The target is a disulfide oxidoreductase from Bacillales: MSQTIIEVYGAEQLCASCVNLPSSTETYDWIQAAIGRTFETEDIAFSYVDIHKPLKEAERSFAQRILNDEYYYPVVLVNGKVVGEGNPRLKSIYKALEDAGIERIRDDRR

The starting binder is a 126-residue nanobody: EVQLVESGGGLVQPGGSLRLSCAASGRSVSGDMLAWYRQAPGKGRELVAGINRGGSTVYADSVKGRFTISRDNAKNTLYLQMNSLRPEDTAVYYCAAVSYEKSLAHADDEDSMEYWGQGTLVTVSS

The two are predicted to dock like this:
């Protein structure tokens, strides 16, 4: 029984010209809420990493790649694979969760 | 728990106007983020306009200046005033809502929408 890991790498700093874009933590909160409404989450772990304050060596390495402009934060990873950056889209995240075997909850909203 | 029912669609000539309504029931939607989406024939669904609980709005570039989203919390109803209609506005228009969401930042991600209406057809044709 393995756990699917969702990581969001972000920063508190906002782009001055990006007034209408959410912060990285707002994006993280949004992703959690959307996934919680859509999927069974018993086997999902969520993690937020501030790219300026990574706590683990693996986080430090990936955070440095973002700081070197390889990706645009916020960056979303599912089981270590990047599935979104900048303005991540739920469709891509949801596909990665389905590919990892995470089941959708019953859709009573339609 | 929330039901959304659109009305006001129909056939209109280019340059004309229509007002769409979305009646919500089941509970008050005054705390929700509400949106209009549309789906043109052969296309995916796209955001038209969104409105948060505080009344701030967002619009697709294609409708800015022509369409106005508004809400009437006392009637539990969302509106879309559509002016200067063009043939490319022809689509099925859907009302959508997200419970207790106050941010418009992700209004254009349809997979974040919690509730959907069944849609009302708008045809702009001479």
């Amino acid at each position: 029984m393995s756990q699917t890991i969702i990581e969001v790498y972000g920063a508190e700093q906002l782009c001055a010209s990006c007034v209408n874009l959410p912060s990285s933590t707002e994006t993280y909160d949004w992703i959690q809420a959307a996934i919680g409404r859509t999927f069974e989450t018993e086997d999902i772990a969520f993690s937020y990493v501030d790219i300026h304050k990574p706590l683990k060596e693996a986080e430090r390495s990936f955070a440095q790649r973002i700081l070197n402009d390889e990706y645009y934060y916020p960056v979303v990873l599912v089981n270590g694979k990047v599935v979104g950056e900048g303005n991540p889209r739920l469709k891509s995240i949801y596909k990665a969760l389905e590919d990892a075997g995470i089941e959708r909850i019953r859709d009573d909203r339609r | 728990e929330v039901q959304l029912v659109e009305s006001g669609g129909g056939l209109v000539q280019p340059g004309g106007s229509l007002r769409l309504s979305c009646a919500a029931s089941g509970r008050s939607v005054s705390g929700d983020m509400l949106a209009w989406y549309r789906q043109a024939p052969g296309k995916g669904r796209e955001l038209v306009a969104g409105i948060n609980r505080g009344g701030s709005t967002v619009y697709a570039d294609s409708v800015k200046g022509r369409f106005t989203i508004s809400r009437d919390n006392a009637k539990n109803t969302l509106y879309l005033q559509m002016n200067s209609l063009r043939p490319e506005d022809t689509a099925v228009y859907y009302c959508a809502a997200v419970s207790y969401e106050k941010s418009l930042a992700h209004a254009d991600d349809e997979d974040s929408m919690e509730y959907w209406g069944q849609g009302t057809l708008v045809t702009v044709s001479s």

The site combines helical target residues, including Trp30, Arg37, Leu90, Lys91 and Tyr94, with loops carrying Pro22 and Arg89. The nanobody meets it through CDR3, its third complementarity-determining loop. Numbering is sequential along each chain and follows no antibody scheme. None of these binders has been made or assayed, so all structures and outcomes are computed. Each mutant is built from and compared with the incumbent, the best design so far.

## Ser112Ala

Ser112Ala is predicted to be very harmful. Binder Ser112 lies against target Trp30 and hydrogen-bonds to Arg37 through its backbone, whereas the mutant cannot be placed reliably. Alanine retains the backbone groups, which suggests that the missing hydroxyl is responsible.

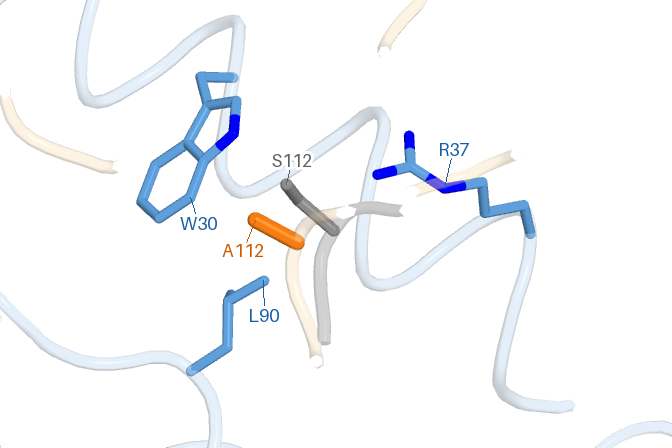
Ser112Ala, with the old side chain in gray, the new one in orange and target Trp30, Arg37 and Leu90 in blue. Here and below, any dashes link polar atoms that lie close in one sampled model; the discussion ignores those that don't recur across predictions.

## Asp109Met

With Asp109Met, predicted affinity is far lower. Binder Asp109 nestles among target Trp30, Arg89 and Leu90, forming a salt bridge to Arg89 and a hydrogen bond to the Leu90 backbone. Methionine has no carboxylate for these bonds, which may be why no dependable binding mode emerges.

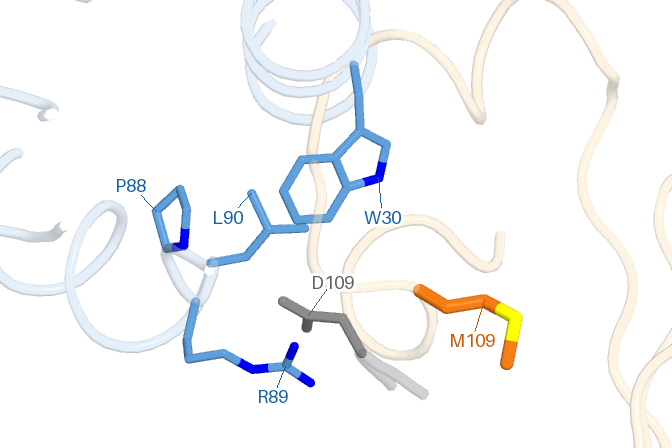
Asp109Met, laid onto the earlier design's pose, with target Trp30, Arg89 and Leu90.

## His106Phe

The calculation strongly disfavors His106Phe. Binder His106 rests on target Pro22 and Trp30, while the mutant's placement is uncertain. Phenylalanine is aromatic but has no polar atoms, so a ring alone appears insufficient here.

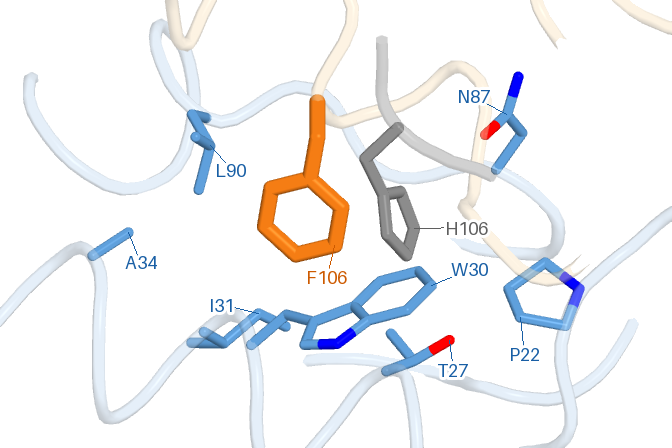
His106Phe amid target residues including Pro22, Thr27 and Trp30.

## Lys102Phe

Lys102Phe comes out ahead in the prediction and is carried forward. Binder Lys102 has no stable partner, whereas phenylalanine lies against target Trp30, plausibly because a rigid nonpolar ring suits the broad indole surface.

Elsewhere, binder Tyr100 reaches target Ala33, binder His106 hydrogen-bonds to target Thr27, and binder Asp111 gains a salt bridge to target Lys91 while losing its backbone bond to Tyr94. Binder Ser112 stops packing against Trp30.

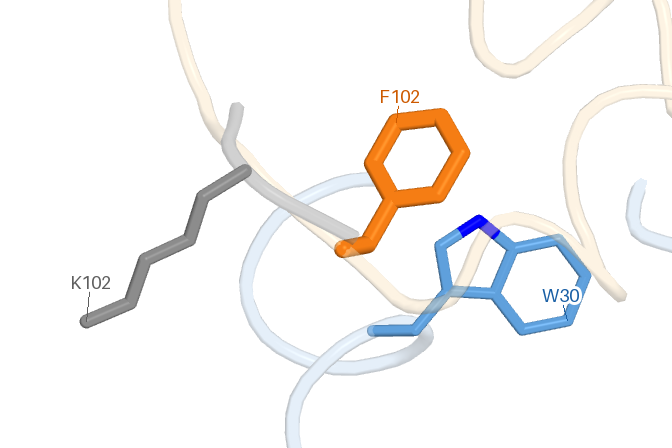
Lys102Phe beside target Trp30, with the old binder laid onto the new pose.

## Ala105Phe

Ala105Phe is expected to help, and it joins Lys102Phe in the incumbent. Alanine touches only target Pro22, while the larger ring spans Leu21, Pro22 and Asn87, probably burying more of these loops. Binder Ser112 also trades a hydrogen bond to target Trp30 for packing against it.

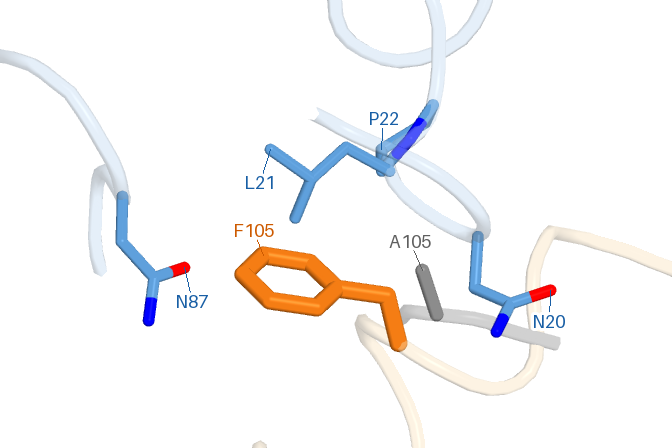
Ala105Phe with target Asn20, Leu21, Pro22 and Asn87.

## Phe102Leu

Predicted affinity is lower for Phe102Leu. Leucine still meets target Trp30, but binder Ser103 loses target Pro22 and binder His106 loses target Thr27. New contacts from binder Tyr100 to target Arg37 and binder Ser112 to Trp30 apparently do not compensate. The flat ring may support the neighboring loop better than a branched chain.

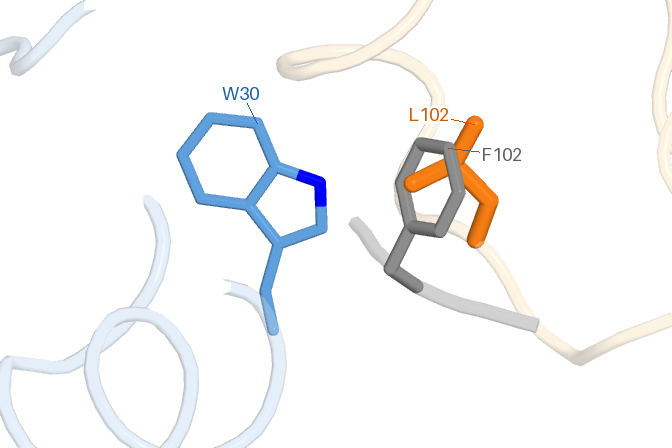
Phe102Leu beside target Trp30.

## Asp109Leu

Asp109Leu falls far behind in the prediction, and no trustworthy complex is obtained. Leucine resembles aspartate in shape but cannot bond to target Arg89 or the Leu90 backbone. As with methionine, nonpolar packing seems a poor replacement for the carboxylate.

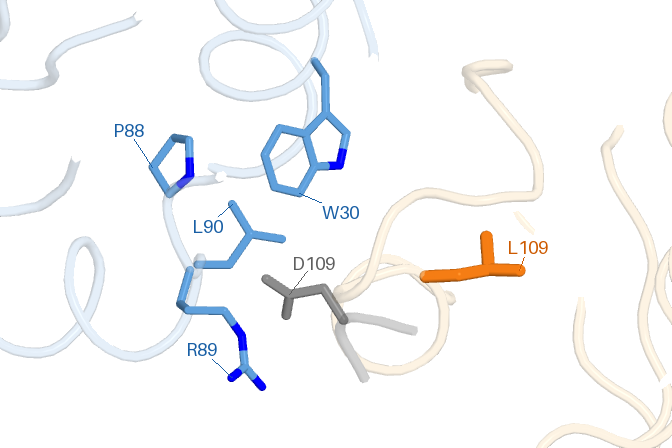
Asp109Leu with target Trp30, Pro88, Arg89 and Leu90.

## Ser103Thr

Ser103Thr is expected to hurt. Both side chains touch target Pro22, but in the mutant binder His106 no longer does. Threonine's extra methyl group may nudge the loop out of position without adding a partner of its own.

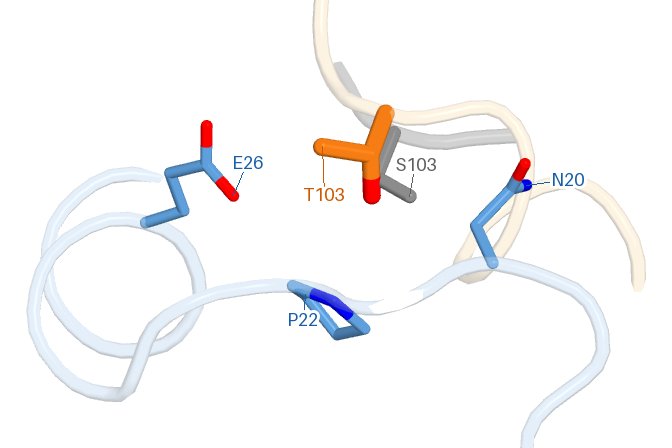
Ser103Thr near target Asn20, Pro22 and Glu26.

## Asp111Val

Asp111Val is heavily disfavored by the calculation. Binder Asp111 sits against target Leu90 and Tyr94 and forms a salt bridge with Lys91, whereas the mutant has no well-defined docking position. Both the lost charge and valine's branching near the backbone could contribute.

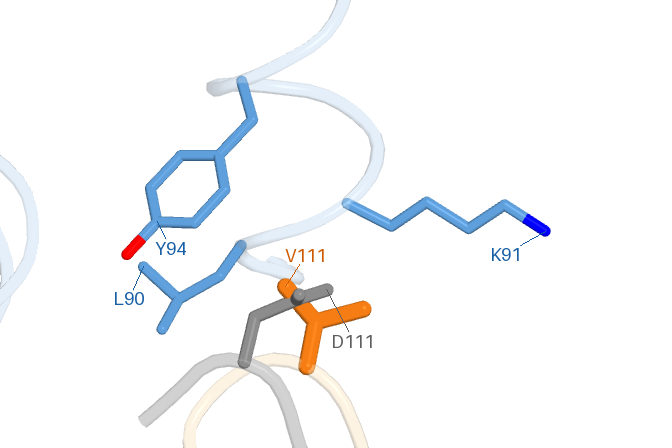
Asp111Val with target Leu90, Lys91 and Tyr94.

## Phe102Tyr

Phe102Tyr is predicted to be harmful. Tyrosine keeps the contact with target Trp30 and adds packing and a hydrogen bond to Arg37. However, binder His106 loses target Thr27, and binder Glu110 loses its salt bridge to target Lys91. Leucine at this position also costs the Thr27 contact, suggesting that phenylalanine best preserves the surrounding interface.

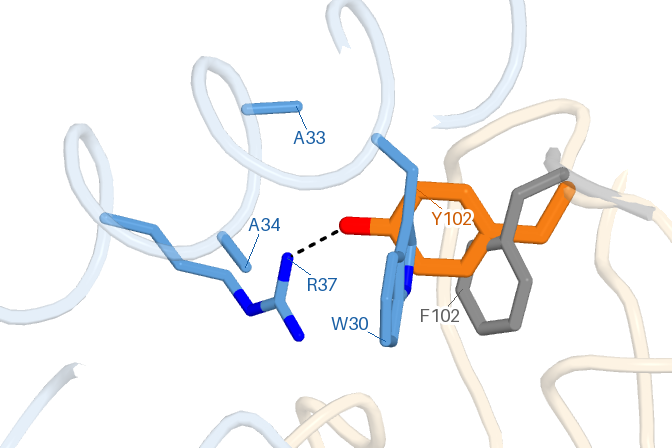
Phe102Tyr with target Trp30, Ala33, Ala34 and Arg37.

## Tyr100Val

Tyr100Val leaves predicted affinity about the same, and the incumbent stands. Tyrosine rests on target Ala33, while the smaller valine only grazes Ala33 and Arg37. Binder Ser112 switches from packing against target Trp30 to hydrogen-bonding with it. The ring therefore seems dispensable in this background.

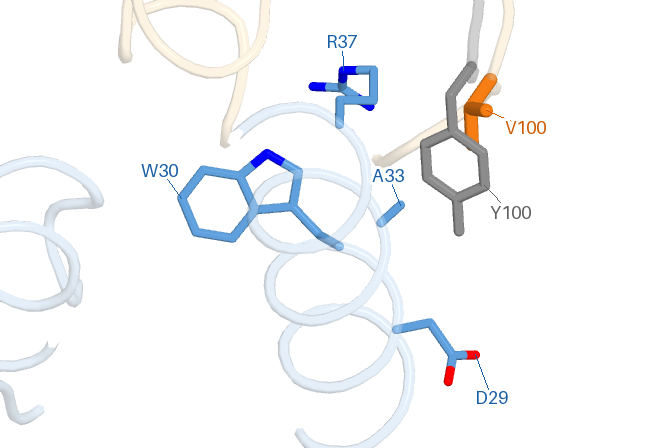
Tyr100Val near target Asp29, Trp30, Ala33 and Arg37.

## Asp108Phe

Asp108Phe is expected to hurt severely. Binder Asp108 holds target Arg89 through a salt bridge and a backbone hydrogen bond, and the mutant's binding mode is unresolved. Phenylalanine removes one of two negative charges flanking that arginine, though its bulk may also interfere.

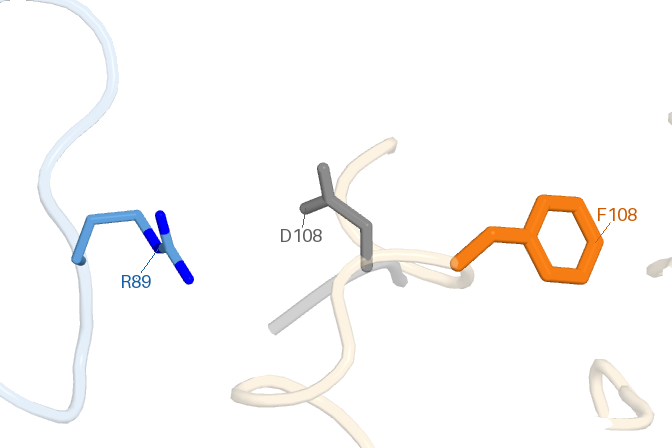
Asp108Phe beside target Arg89.

## Met113Phe

The calculation favors Met113Phe, which enters the incumbent. Methionine makes no lasting target contact and phenylalanine only brushes target Arg37, so the benefit is probably indirect, perhaps through the shape of CDR3.

Binder Val98 now lies against Arg37, the backbone of binder Asp111 hydrogen-bonds to the same arginine, and binder Tyr100 bonds to the backbone of target Asp29. Binder Ser112 gives up its packing against target Trp30.

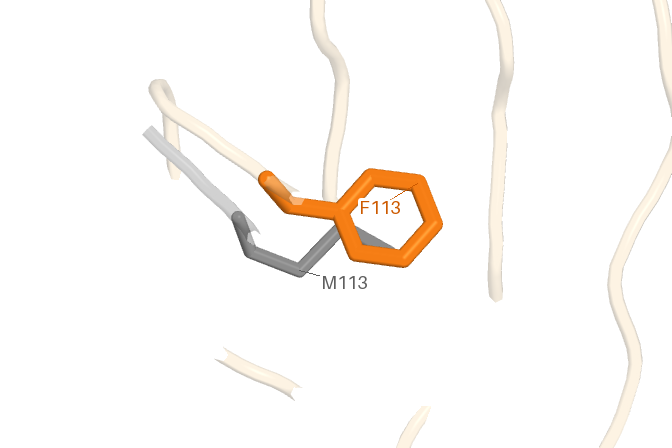
Met113Phe, with no target residue close enough to be drawn.

## His106Lys

His106Lys has much lower predicted affinity. Lysine still touches target Pro22 and Trp30, but it leaves Thr27 and hydrogen-bonds to Asn87 instead. Binder Val98, Tyr100 and Phe105 lose their respective contacts with target Arg37, Asp29 and Asn87, although binder Phe102 gains target Ala33 and Phe105 gains target Asn20. A flexible, charged chain appears unable to seat the loop as histidine does.

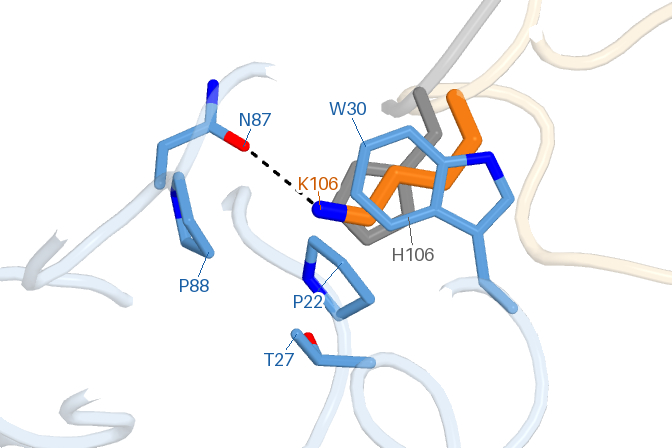
His106Lys with target Pro22, Thr27, Trp30 and Asn87.

## His106Tyr

His106Tyr is predicted to be harmless but no better, and is not retained. Like histidine, tyrosine contacts target Pro22, Thr27 and Trp30 and hydrogen-bonds to Thr27, though binder Asp108 loses its backbone bond to target Arg89. Together with the phenylalanine and lysine mutants, this suggests that the position needs both a ring and a polar group.

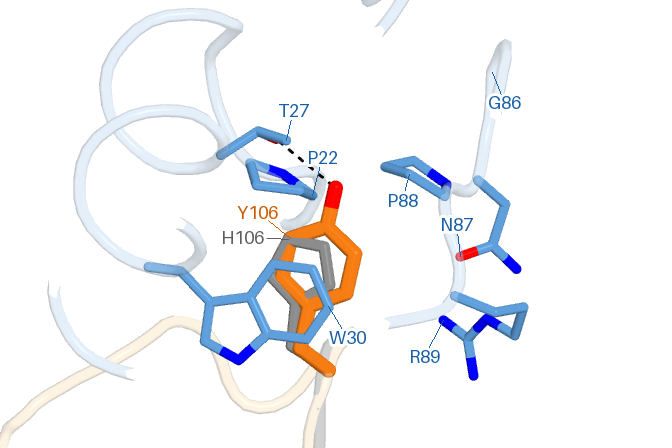
His106Tyr amid target residues including Pro22, Thr27, Trp30 and Arg89.

## Asp111Glu

Asp111Glu comes out roughly level in the prediction, so aspartate stays. Glutamate preserves the backbone bond to target Arg37 and the contacts with Leu90 and Tyr94, but lies against Lys91 without a salt bridge. That bridge thus seems optional, and valine's penalty more likely reflects lost polarity or an unsuitable shape.

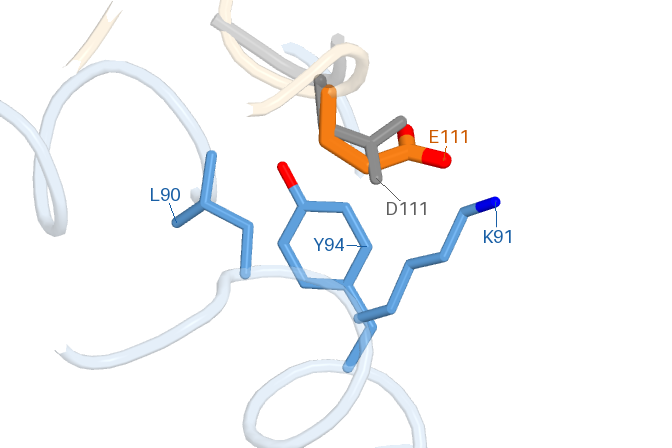
Asp111Glu with target Leu90, Lys91 and Tyr94.

## Asp109Thr

For Asp109Thr, predicted affinity is sharply lower. Threonine still touches target Trp30 and Leu90 but makes neither the Arg89 salt bridge nor the bond to the Leu90 backbone. Binder Val98 also loses target Arg37, and binder Tyr100 and His106 lose their hydrogen bonds to the target. Even a small polar residue apparently cannot stand in for the carboxylate.

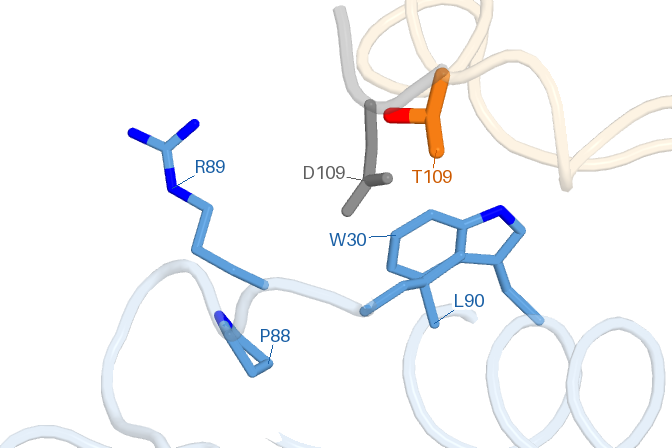
Asp109Thr with target Trp30, Pro88, Arg89 and Leu90.

## Val29Ile

Val29Ile is essentially neutral in the calculation and is not kept. This binder position lies in CDR1, where neither side chain makes a persistent contact with the target.

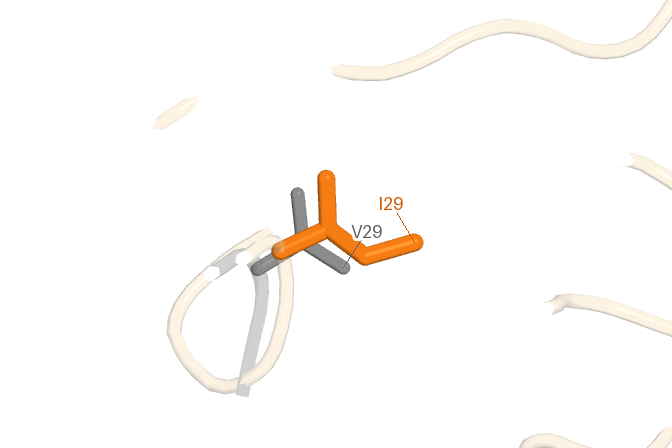
Binder Val29Ile, with no target residue near enough to be drawn.

## The resulting design

The best design combines Lys102Phe, Ala105Phe and Met113Phe, with a confidently modelled interface and predicted affinity far above that of the start: EVQLVESGGGLVQPGGSLRLSCAASGRSVSGDMLAWYRQAPGKGRELVAGINRGGSTVYADSVKGRFTISRDNAKNTLYLQMNSLRPEDTAVYYCAAVSYEFSLFHADDEDSFEYWGQGTLVTVSS

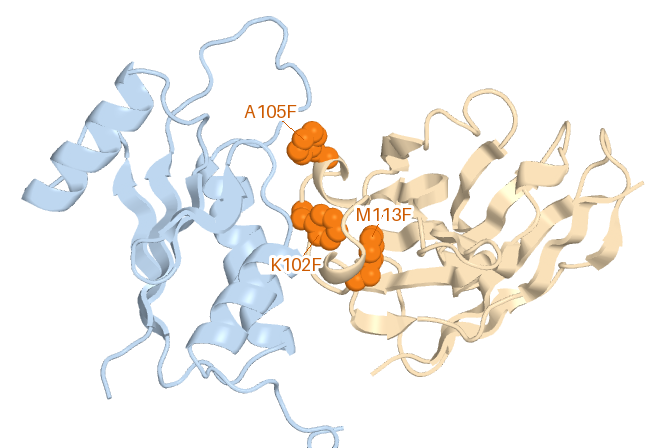
The whole final complex, with the target in pale blue, the binder in pale orange and side chains that differ from the start as orange spheres.

The predictions favor a CDR3 with an aromatic stretch followed by an acidic one. In the first, binder Phe102 covers target Trp30 and binder Phe105 covers target Leu21, Pro22 and Asn87. Position 106 does best with a polar ring, histidine or tyrosine, that can bond to target Thr27. In the second, binder Asp108 and Asp109 pair with target Arg89, while position 111 accepts either acid beside target Leu90, Lys91 and Tyr94. Beyond these, serine is preferred at 112, next to target Trp30 and Arg37, and phenylalanine at 113 appears to help indirectly.

The calculation disfavors nonpolar replacements at binder positions 108, 109, 111 and 112, threonine at 103 or 109, leucine or tyrosine at 102, and phenylalanine or lysine at 106. Overall, it favors adding aromatic bulk where a side chain makes little contact, while keeping the polar groups that already engage the target.